# Exploring a minibinder against a racemase family protein

The starting design is a 63-residue minibinder that lays its first strand along a target strand and rests a helix against a neighbouring target helix. The target is an aspartate/glutamate racemase family protein from Pseudomonadota.

Target sequence: MAEYVLGALRSLAAGGADIAALTGNTPNIVMDRVRPMSPIPIVSAIEATCAEAQRRGVRRVGLLGTVFTMTNTFFKAPFEDRSIQVVVPDDAQIAQIQHKIESELEHGIVTDETRDAFIAIIKDLQTREGIDQVALACTELPLILSDQTSPVPCLDTVEIHVRALIDAVL

Starting design: RRPRFVVLFNGDGGDRAYIVDAPDVSPAELRDPLHILYRNGPPEDEELRRLLERANVREVEIQ

This is the structural model for those sequences.
């Protein structure tokens, strides 16, 4: 994976790119290997989300995303380095979120039943772990959750990343 | 005003990579094109394709 990502970054630099961004979460597990070797700076979605959480004064963030994102350490580590605790749902809740992303949200299907189920998970994290806010760490979750529907404020990682990119090209 | 190029790719293989070179496009006008590109592909909708053209988006072959 690291060689593939690095090859892409070199192709982009040869094409005239001054900065890069990775839109998937999967390549972030190789970011530590890739970034020092990259010919151009990389704007990280995770770092941008962490910076926004710091700006908001968040101390405990609930993490919703794919099973890959919720069960790996690459998303958590930058937050914990800044004394922001990241908590995930339990295994059954993780499986439910992944299933609804795949079977409904990826197809544009949004139902009140699924929204209520996700809200219940967020409330459970609020009760058990005392989360301040919830990170929406995939492109599909903002279809069903927002500051208006979630019991706690949302960190929309895609929106935050896009804003960080715009700020970087100003 | 630097940098003026922004590139998005997924990194999972079979990805598409894009350069945005839009010196005449305001920061506010970059928001929607960048969200479209975040899905790692040009949209099929003609209106969304016009947004990408205003942002001077071009695809780069990944070697």
């Amino acid at each position: 994976m690291a060689e593939y990502v690095l090859g892409a970054l070199r192709s982009l630099a040869a094409g005239g790119a001054d900065i890069a961004a990775l839109t998937g979460n999967t390549p972030n597990i190789v970011m530590d290997r890739v970034r020092p070797m990259s010919p151009i700076p990389i704007v990280s979605a995770i770092e941008a989300t962490c910076a926004e959480a710091q700006r908001r004064g968040v101390r405990r963030v609930g993490l919703l995303g794919t099973v890959f994102t919720m069960t790996n350490t690459f998303f958590k580590a930058p937050f914990e380095d800044r004394s922001i605790q990241v908590v995930v749902p339990d295994d059954a809740q993780i499986a439910q979120i992944q299933h609804k992303i795949e079977s409904e949200l990826e197809h544009g299907i949004v139902t009140d039943e699924t929204r209520d189920a996700f809200i219940a998970i967020i409330k459970d994290l609020q009760t058990r772990e005392g989360i301040d806010q919830v990170a929406l760490a995939c492109t599909e979750l903002p279809l069903i959750l927002s500051d208006q529907t979630s019991p706690v404020p949302c960190l929309d990682t895609v929106e935050i990343h896009v804003r960080a990119l715009i700020d970087a090209v100003l | 005003r630097r940098p003026r190029f922004v590139v998005l790719f997924n990194g999972d293989g079979g990805d598409r990579a894009y350069i945005v070179d839009a010196p005449d496009v305001s920061p506010a006008e970059l928001r929607d094109p960048l969200h479209i590109l975040y899905r790692n592909g040009p949209p099929e909708d003609e209106e969304l394709r016009r947004l990408l053209e205003r942002a001077n988006v071009r695809e780069v072959e990944i070697q």

Every structure and binding effect here is a model prediction, not an experimental finding.

The binder's Val7 and Phe9 form backbone hydrogen bonds with the target's Ala21, and Phe9 also bonds to target Thr23. Along the binder's helix, Leu30 and Leu34 cover target Ile166, Arg31 forms a salt bridge with target Glu159, and Tyr38 hydrogen-bonds to target His161. Mutations are always in the binder, and each mutant is built on and compared with the incumbent, the best design so far.

## Mutant 1

What happens with leucine in place of Phe5 and alanine in place of both Pro27 and Leu30?

Prediction: The mutant ranks lower, and its placement is uncertain. The original side chains touch the target's Gly16 to Asp18, Leu170 and Ile166, respectively. Shrinking all three may remove too much nonpolar surface.

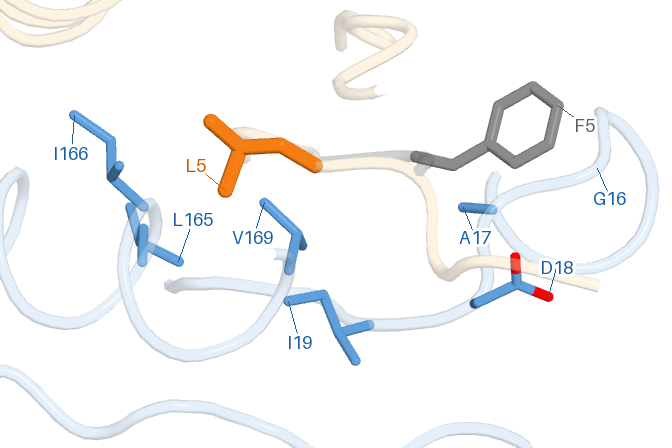
Leucine in place of Phe5 near target Ala17, Asp18 and Val169, with the old side chain gray, the new one orange and the target's residues blue. Here and below, any dashes link polar atoms that lie close in one sampled model; a bond that most other predictions lack is treated as absent in the text.

## Mutant 2

How does the design fare with leucine in place of Phe5, proline in place of Asp12 and arginine in place of His35?

Prediction: It ranks about level, so the incumbent stays. Leu5 moves to the target's Ile19, Ala20 and Leu165, Arg35 turns a hydrogen bond with target Glu159 into a salt bridge, and Pro12 makes no lasting contact. Losses at the binder's Ile19 and Tyr38 may offset the gains.

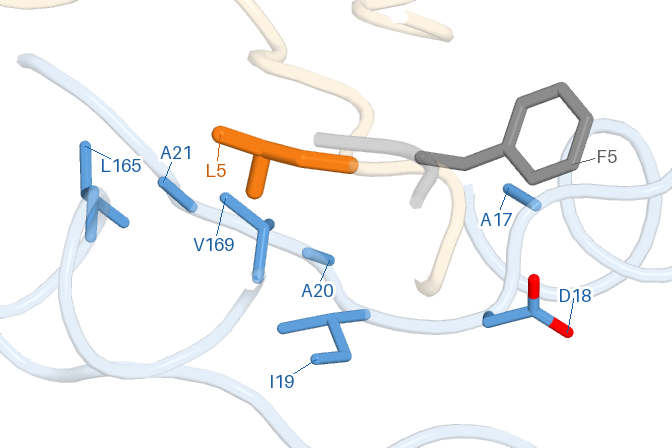
Leucine in place of Phe5, with target Ile19, Ala20 and Leu165.

## Mutant 3

What about methionine in place of Val7, proline in place of Arg31 and arginine in place of Gln63?

Prediction: Predicted affinity falls sharply, and no reliable binding arrangement emerges. Pro31 is a plausible cause, since proline disrupts helices and cannot keep the salt bridge to target Glu159. The other mutations also alter residues that bond to the target.

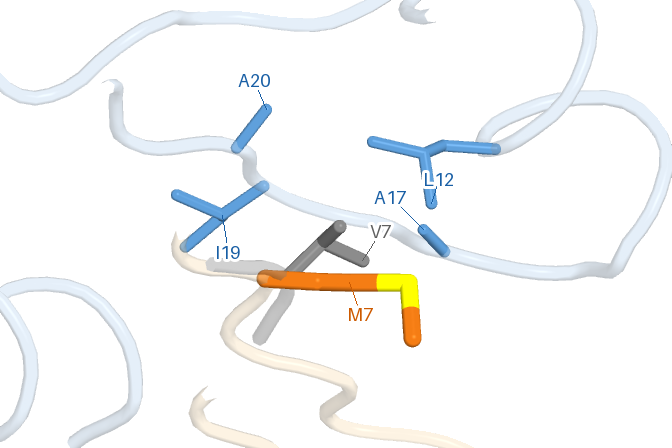
Methionine in place of Val7, with target Leu12, Ala17 and Ile19.

## Mutant 4

What follows from tyrosine in place of both Pro3 and Ala17, with isoleucine in place of Tyr38?

Prediction: The ranking holds steady, and the incumbent remains. Tyr17 adds a hydrogen bond to target Tyr4, while Tyr3 only grazes target Asp18. Ile38 keeps nonpolar contact with target Val158 and His161 but cannot hydrogen-bond to the histidine. Gains and losses seem to cancel.

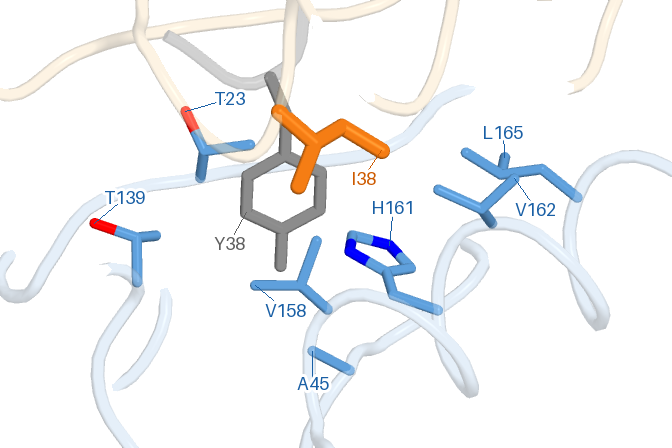
Isoleucine in place of Tyr38, with target Thr23, Val158 and His161.

## Mutant 5

What is the effect of isoleucine in place of Arg2, methionine in place of Val7 and tyrosine in place of Gly13?

Prediction: The modelled interface is about as good as before, so nothing is carried forward. Ile2 reaches the target's Val169 and Leu170, Met7 adds backbone pairing with target Ile19, and Tyr13 finds no regular partner. Methionine is evidently tolerated here, which points to the other mutations in mutant 3.

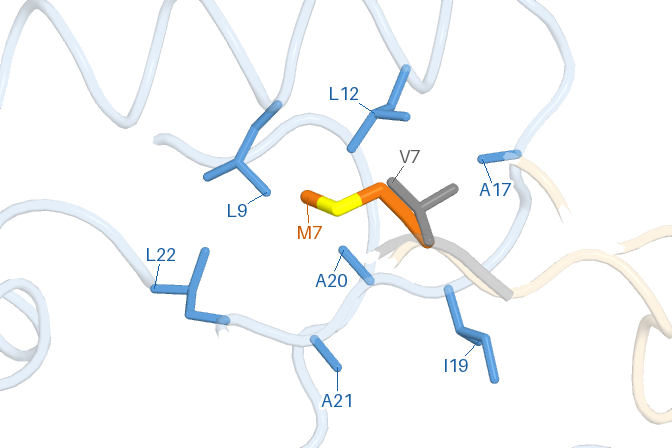
Methionine in place of Val7, with target Leu12, Ile19, Ala20 and Ala21.

## Mutant 6

How about glutamate in place of Pro3, leucine in place of Phe5 and lysine in place of Ile19?

Prediction: This mutant ranks far lower and cannot be placed with confidence. Leu5 was tolerated in mutant 2, so the new charges are likelier causes. Glu3 may repel target Asp18, and Lys19 replaces a nonpolar contact with target Gly15 and Ala17.

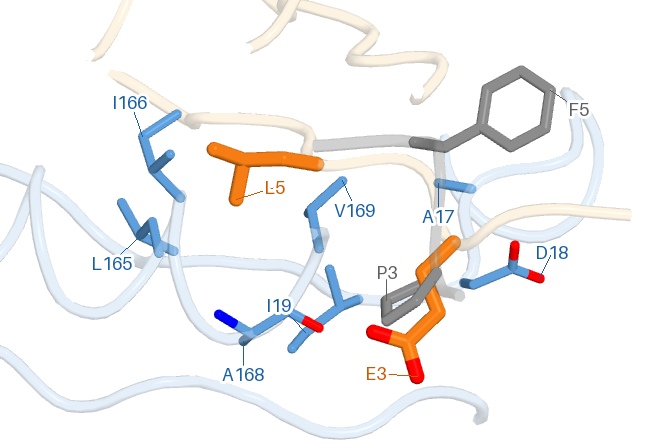
Leucine in place of Phe5 and glutamate in place of Pro3, with target Asp18, Leu165 and Val169.

## Mutant 7

What happens with alanine in place of Val6, valine in place of Phe9 and proline in place of Asn10?

Prediction: Predicted affinity rises, and this mutant becomes the incumbent. Val6 lay against the target's Leu165 and Val169, whereas Ala6 faces target Leu12 and pairs with the backbone of target Ile19 and Ala21. Val9 gives up Phe9's backbone bonds, and Pro10 meets target Gly24. The strand appears to have shifted into a more favorable register, though no single mutation can take the credit.

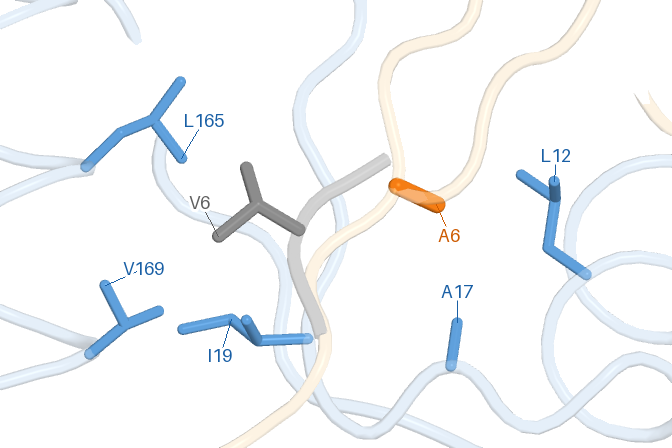
Alanine in place of Val6, with target Leu12, Ile19, Leu165 and Val169.

## Mutant 8

What comes of methionine in place of Arg4, asparagine in place of Asp15 and phenylalanine in place of Ile62?

Prediction: The mutant ranks lower. All three positions keep their contacts, including position 4's backbone bonds to target Asp18 and Ile19. The binder's Pro10 leaves target Gly24, but the contacts otherwise offer little explanation.

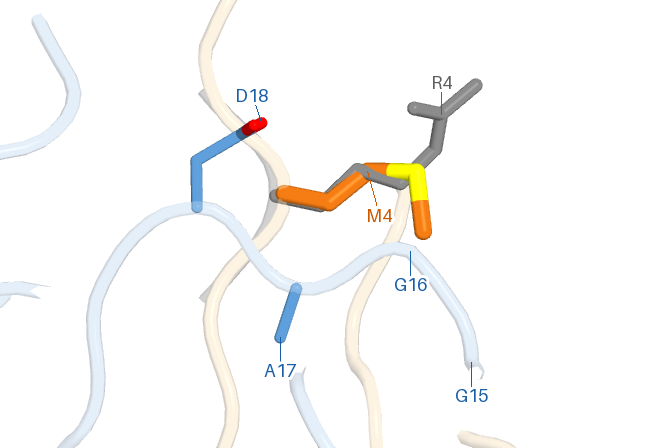
Methionine in place of Arg4, with target Gly16, Ala17 and Asp18.

## Mutant 9

How does the design respond to leucine in place of both Pro3 and Phe5, with threonine in place of Ser26?

Prediction: The modelled interface improves, giving a new incumbent. Leu3 forms a backbone hydrogen bond with target Val169, perhaps because it has the amide hydrogen that proline lacks. Leu5 keeps Phe5's contacts with target Ile19 and Val169 and adds Ala20 and Leu165, suggesting a closer fit in this nonpolar groove. Thr26, like the serine, makes no lasting contact.

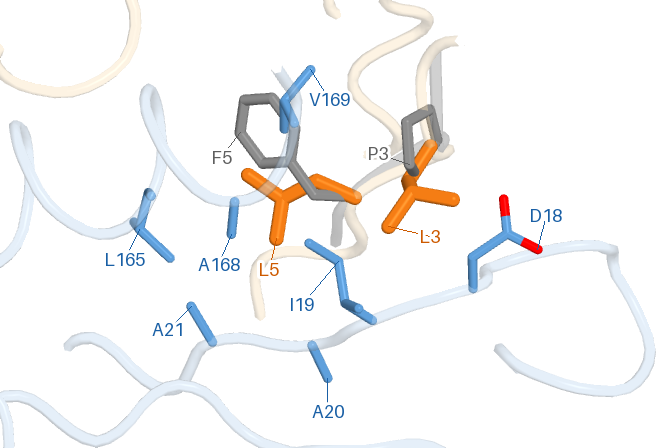
Leucine in place of Phe5 and Pro3, with target Asp18, Ile19, Leu165 and Val169.

## Mutant 10

What about asparagine in place of Arg2, isoleucine in place of Gly11 and alanine in place of Leu30?

Prediction: The ranking drops steeply. Asn2 only brushes target Val169, which the binder's Leu5 also loses. Ala30 still touches target Ile166 but offers less surface. Ile11 makes no stable contact and may strain a loop suited to flexible glycine.

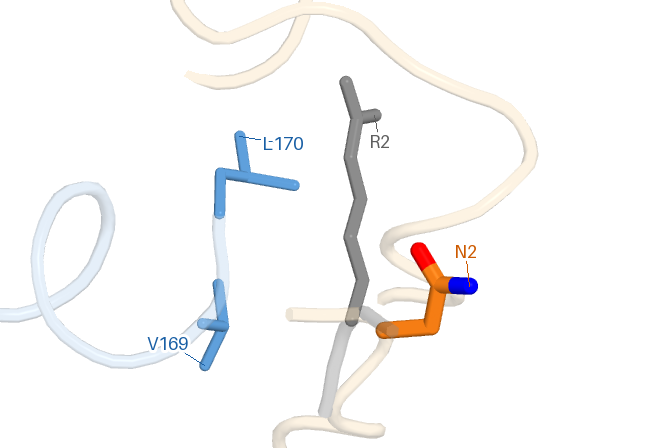
Asparagine in place of Arg2, with target Val169 and Leu170.

## Mutant 11

What follows from asparagine in place of Arg2, proline in place of Asp12, phenylalanine in place of Asp15 and serine in place of Ala22?

Prediction: The mutant ranks higher and takes over as incumbent. Asp15 touched only target Tyr4, while Phe15 also covers target Val5 and Pro27, a patch that should suit an aromatic ring. The binder's Leu8 gains target Leu9 and Leu12. The other new residues make little or no contact, so Phe15 is a plausible but unproven source of the gain.

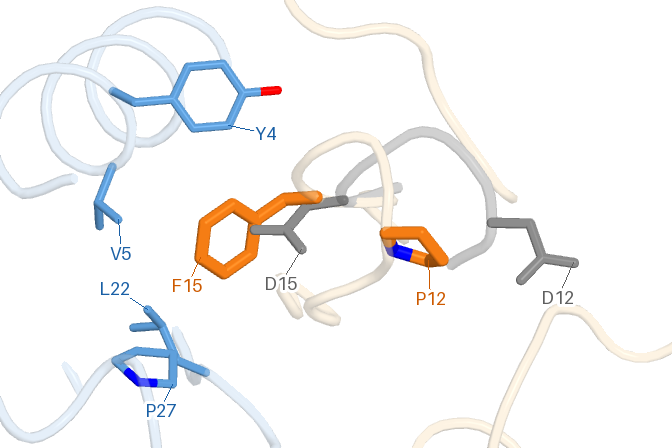
Phenylalanine in place of Asp15 and proline in place of Asp12, with target Tyr4, Val5 and Pro27.

## Mutant 12

What is the effect of glycine in place of Ala17, glutamate in place of Asp32 and valine in place of Arg39?

Prediction: Predicted affinity falls. Gly17 nearly loses target Leu12 and may loosen its own strand. Val39 gains target Thr139, apparently too little to compensate, and position 32 remains without a partner.

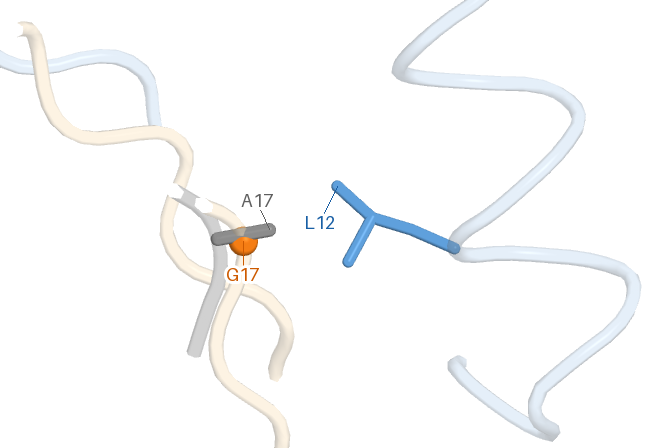
Glycine in place of Ala17, with target Leu12.

## Mutant 13

How about glycine in place of Ala6, glutamate in place of Pro10, tryptophan in place of Tyr38 and valine in place of Leu48?

Prediction: The modelled interface deteriorates badly. Gly6 keeps its backbone bonds but loses target Leu12, and Trp38 loses target Val162 and the hydrogen bond to His161. Glu10's new bonds to target Thr23, Asn25 and Thr26 do not rescue the design. Val48 stays off the interface.

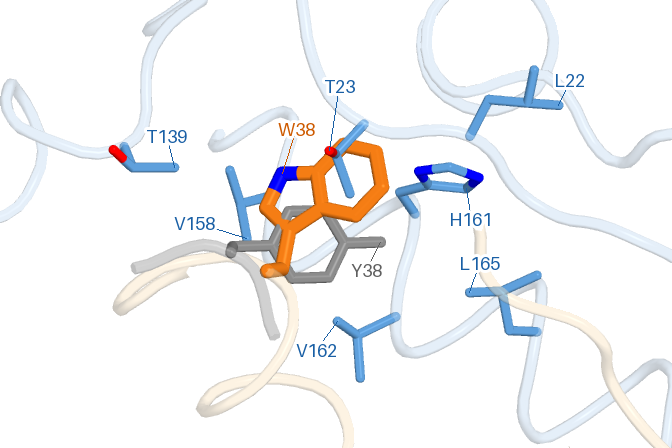
Tryptophan in place of Tyr38, with target Thr23, His161 and Val162.

## Mutant 14

What happens with phenylalanine in place of Leu5, serine in place of Ala6 and arginine in place of Tyr38?

Prediction: It ranks much lower. Phe5 loses target Ala20 and Leu165, reversing the gain seen in mutant 9. Ser6 adds a hydrogen bond but puts a hydroxyl near target Leu12. Arg38 still bonds to target His161, yet loses Val162 and brings charge into a largely nonpolar site.

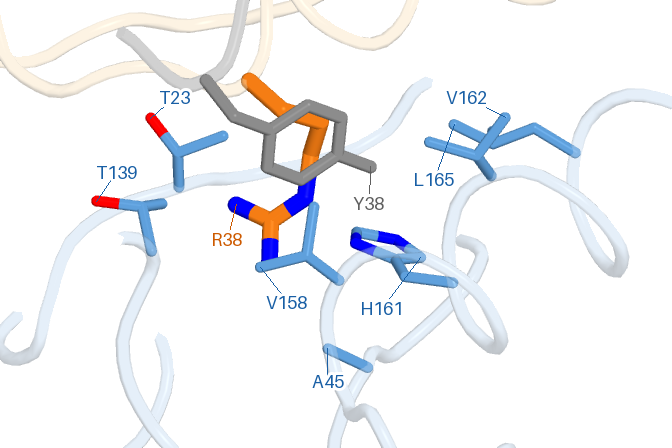
Arginine in place of Tyr38, with target Val158, His161 and Val162.

## Mutant 15

What comes of threonine in place of Arg1, glycine in place of Leu3 and lysine in place of Arg4?

Prediction: Predicted affinity falls a long way. Thr1 remains peripheral, and Lys4 preserves the arginine's backbone bonds. Gly3 is the likeliest cause, as it scarcely meets target Asp18 and Val169 and loses the backbone bond to the latter.

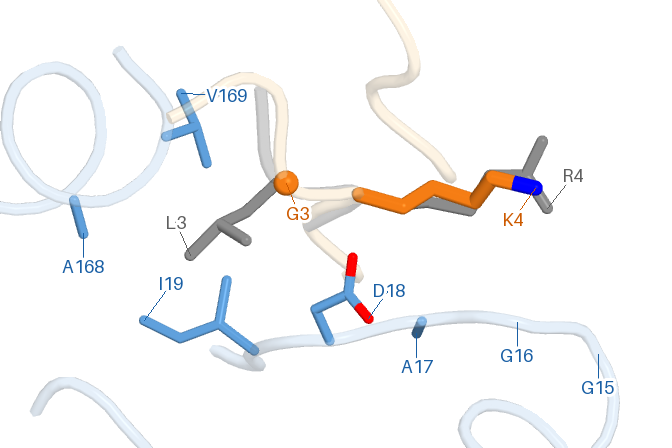
Lysine in place of Arg4 and glycine in place of Leu3, with target Asp18, Ile19 and Val169.

## Mutant 16

How does the design fare with tryptophan in place of Arg1, tyrosine in place of Arg4, glutamate in place of Leu8 and isoleucine in place of Tyr38?

Prediction: It ranks far lower, with no dependable placement on the target. Leu8 nestles among the target's Ala8, Leu9, Leu12 and Leu22, where burying a charge would probably be costly. The other three mutations may contribute.

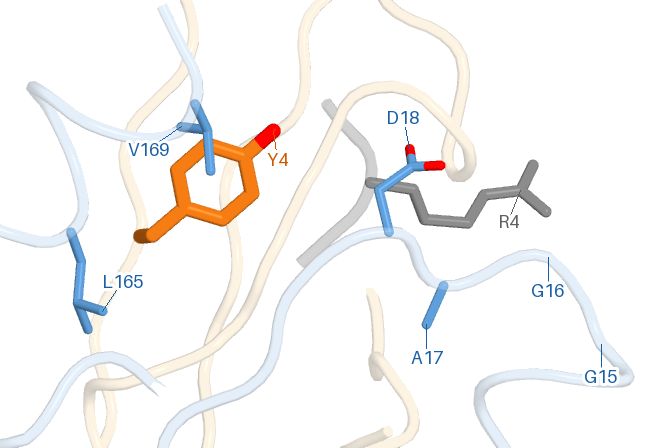
Tyrosine in place of Arg4, laid onto the incumbent's pose, with target Gly16, Ala17 and Asp18.

## Mutant 17

What about tyrosine in place of Leu3, valine in place of Thr26, tryptophan in place of Leu30 and serine in place of Tyr38?

Prediction: The modelled interface deteriorates markedly. Ser38 seems too short to fill the tyrosine's site and loses target His161. Trp30 trades target Ile166 for Val169, Tyr3 loses the backbone bond to that valine, and Val26 has no regular contact.

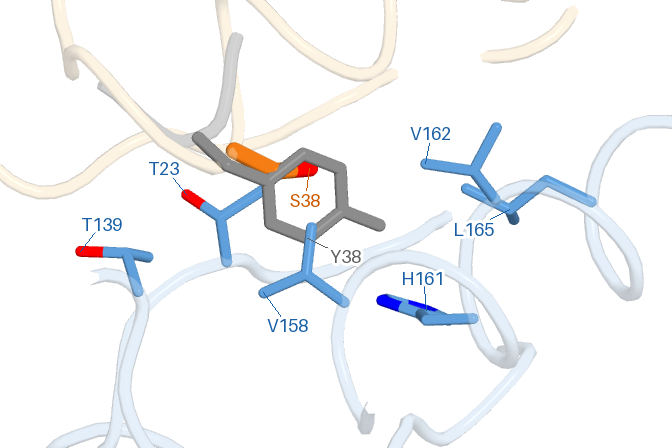
Serine in place of Tyr38, with target Thr23, Val158, His161 and Val162.

## Mutant 18

What follows from asparagine in place of Arg4, isoleucine in place of Leu8 and arginine in place of Phe15?

Prediction: The mutant ranks far lower, and its position on the target is unresolved. Isoleucine branches closer to the backbone and may fit Leu8's pocket poorly, while Arg15 removes the ring covering target Tyr4, Val5 and Pro27. Their effects cannot be separated from that of Asn4.

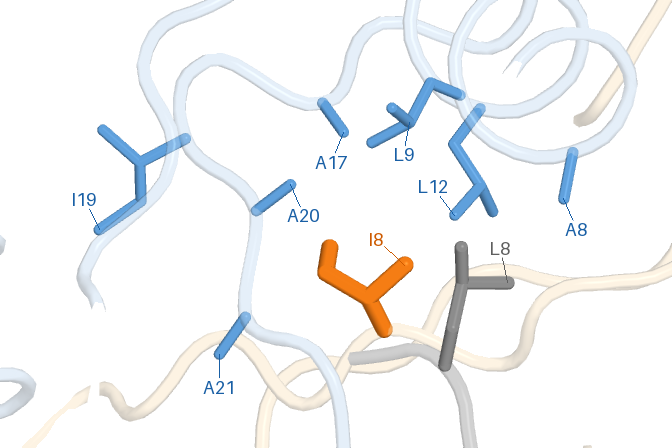
Isoleucine in place of Leu8, with target Ala8, Leu9 and Leu12.

## Mutant 19

What happens with glycine in place of Ala6, leucine in place of Val9, glutamate in place of Gly14 and methionine in place of Leu30?

Prediction: Predicted affinity drops sharply, although Leu9, Glu14 and Met30 add contact with target Thr23, Tyr4 and Val169, respectively. As in mutant 13, Gly6 loses target Leu12 and the binder's Leu5 loses target Val169, suggesting that glycine unsettles the strand.

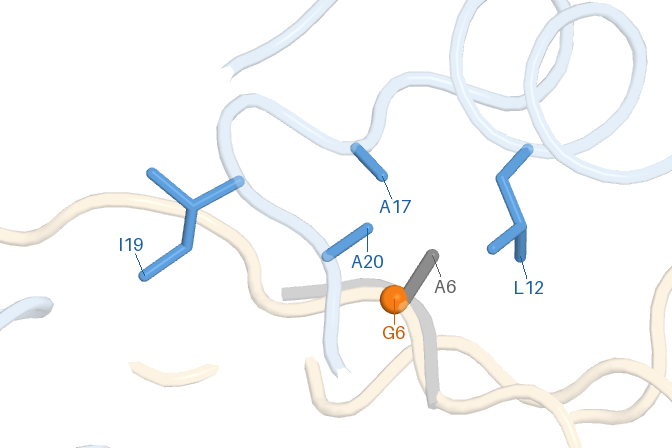
Glycine in place of Ala6, with target Leu12, Ile19 and Ala20.

## The overall best design

Mutant 11, which also carries the mutations of mutants 7 and 9, is the overall best. It ranks far higher than the starting design, and its interface is predicted with confidence.

Final design: RNLRLAVLVPGPGGFRAYIVDSPDVTPAELRDPLHILYRNGPPEDEELRRLLERANVREVEIQ

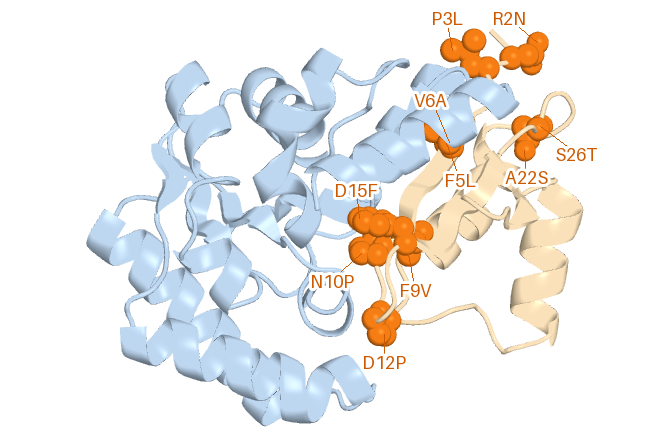
The final complex, with the target pale blue, the binder pale orange and the side chains that differ from the start as orange spheres.

## What this target wants from a binder

The predictions favor a strand that pairs with the backbone of target Asp18, Ile19, Ala21 and Thr23 through binder positions 4, 6 and 8. Its preferred side chains are mostly nonpolar: Leu3 beside target Val169, Leu5 in the groove by target Ile19 and Leu165, a small Ala6 against target Leu12, and Leu8 among target Leu9, Leu12 and Leu22. On the next strand, the favored design has aromatic Phe15 over target Tyr4, Val5 and Pro27, and Ala17 against target Leu12.

Along the helix, the predictions favor keeping Leu30 and Leu34 against target Ile166, and Arg31 and His35 as polar partners for target Glu159. Tyr38 supplies both bulk and a hydrogen bond to target His161, although isoleucine was tolerated there in one early mutant.

Because mutations came in groups, the cautions are inferences. The predictions disfavor glycine at binder positions 3, 6 and 17, charge at 8, proline at 31, and alanine at 30. Extra contacts at the edges do not appear to make up for disturbing the central nonpolar fit.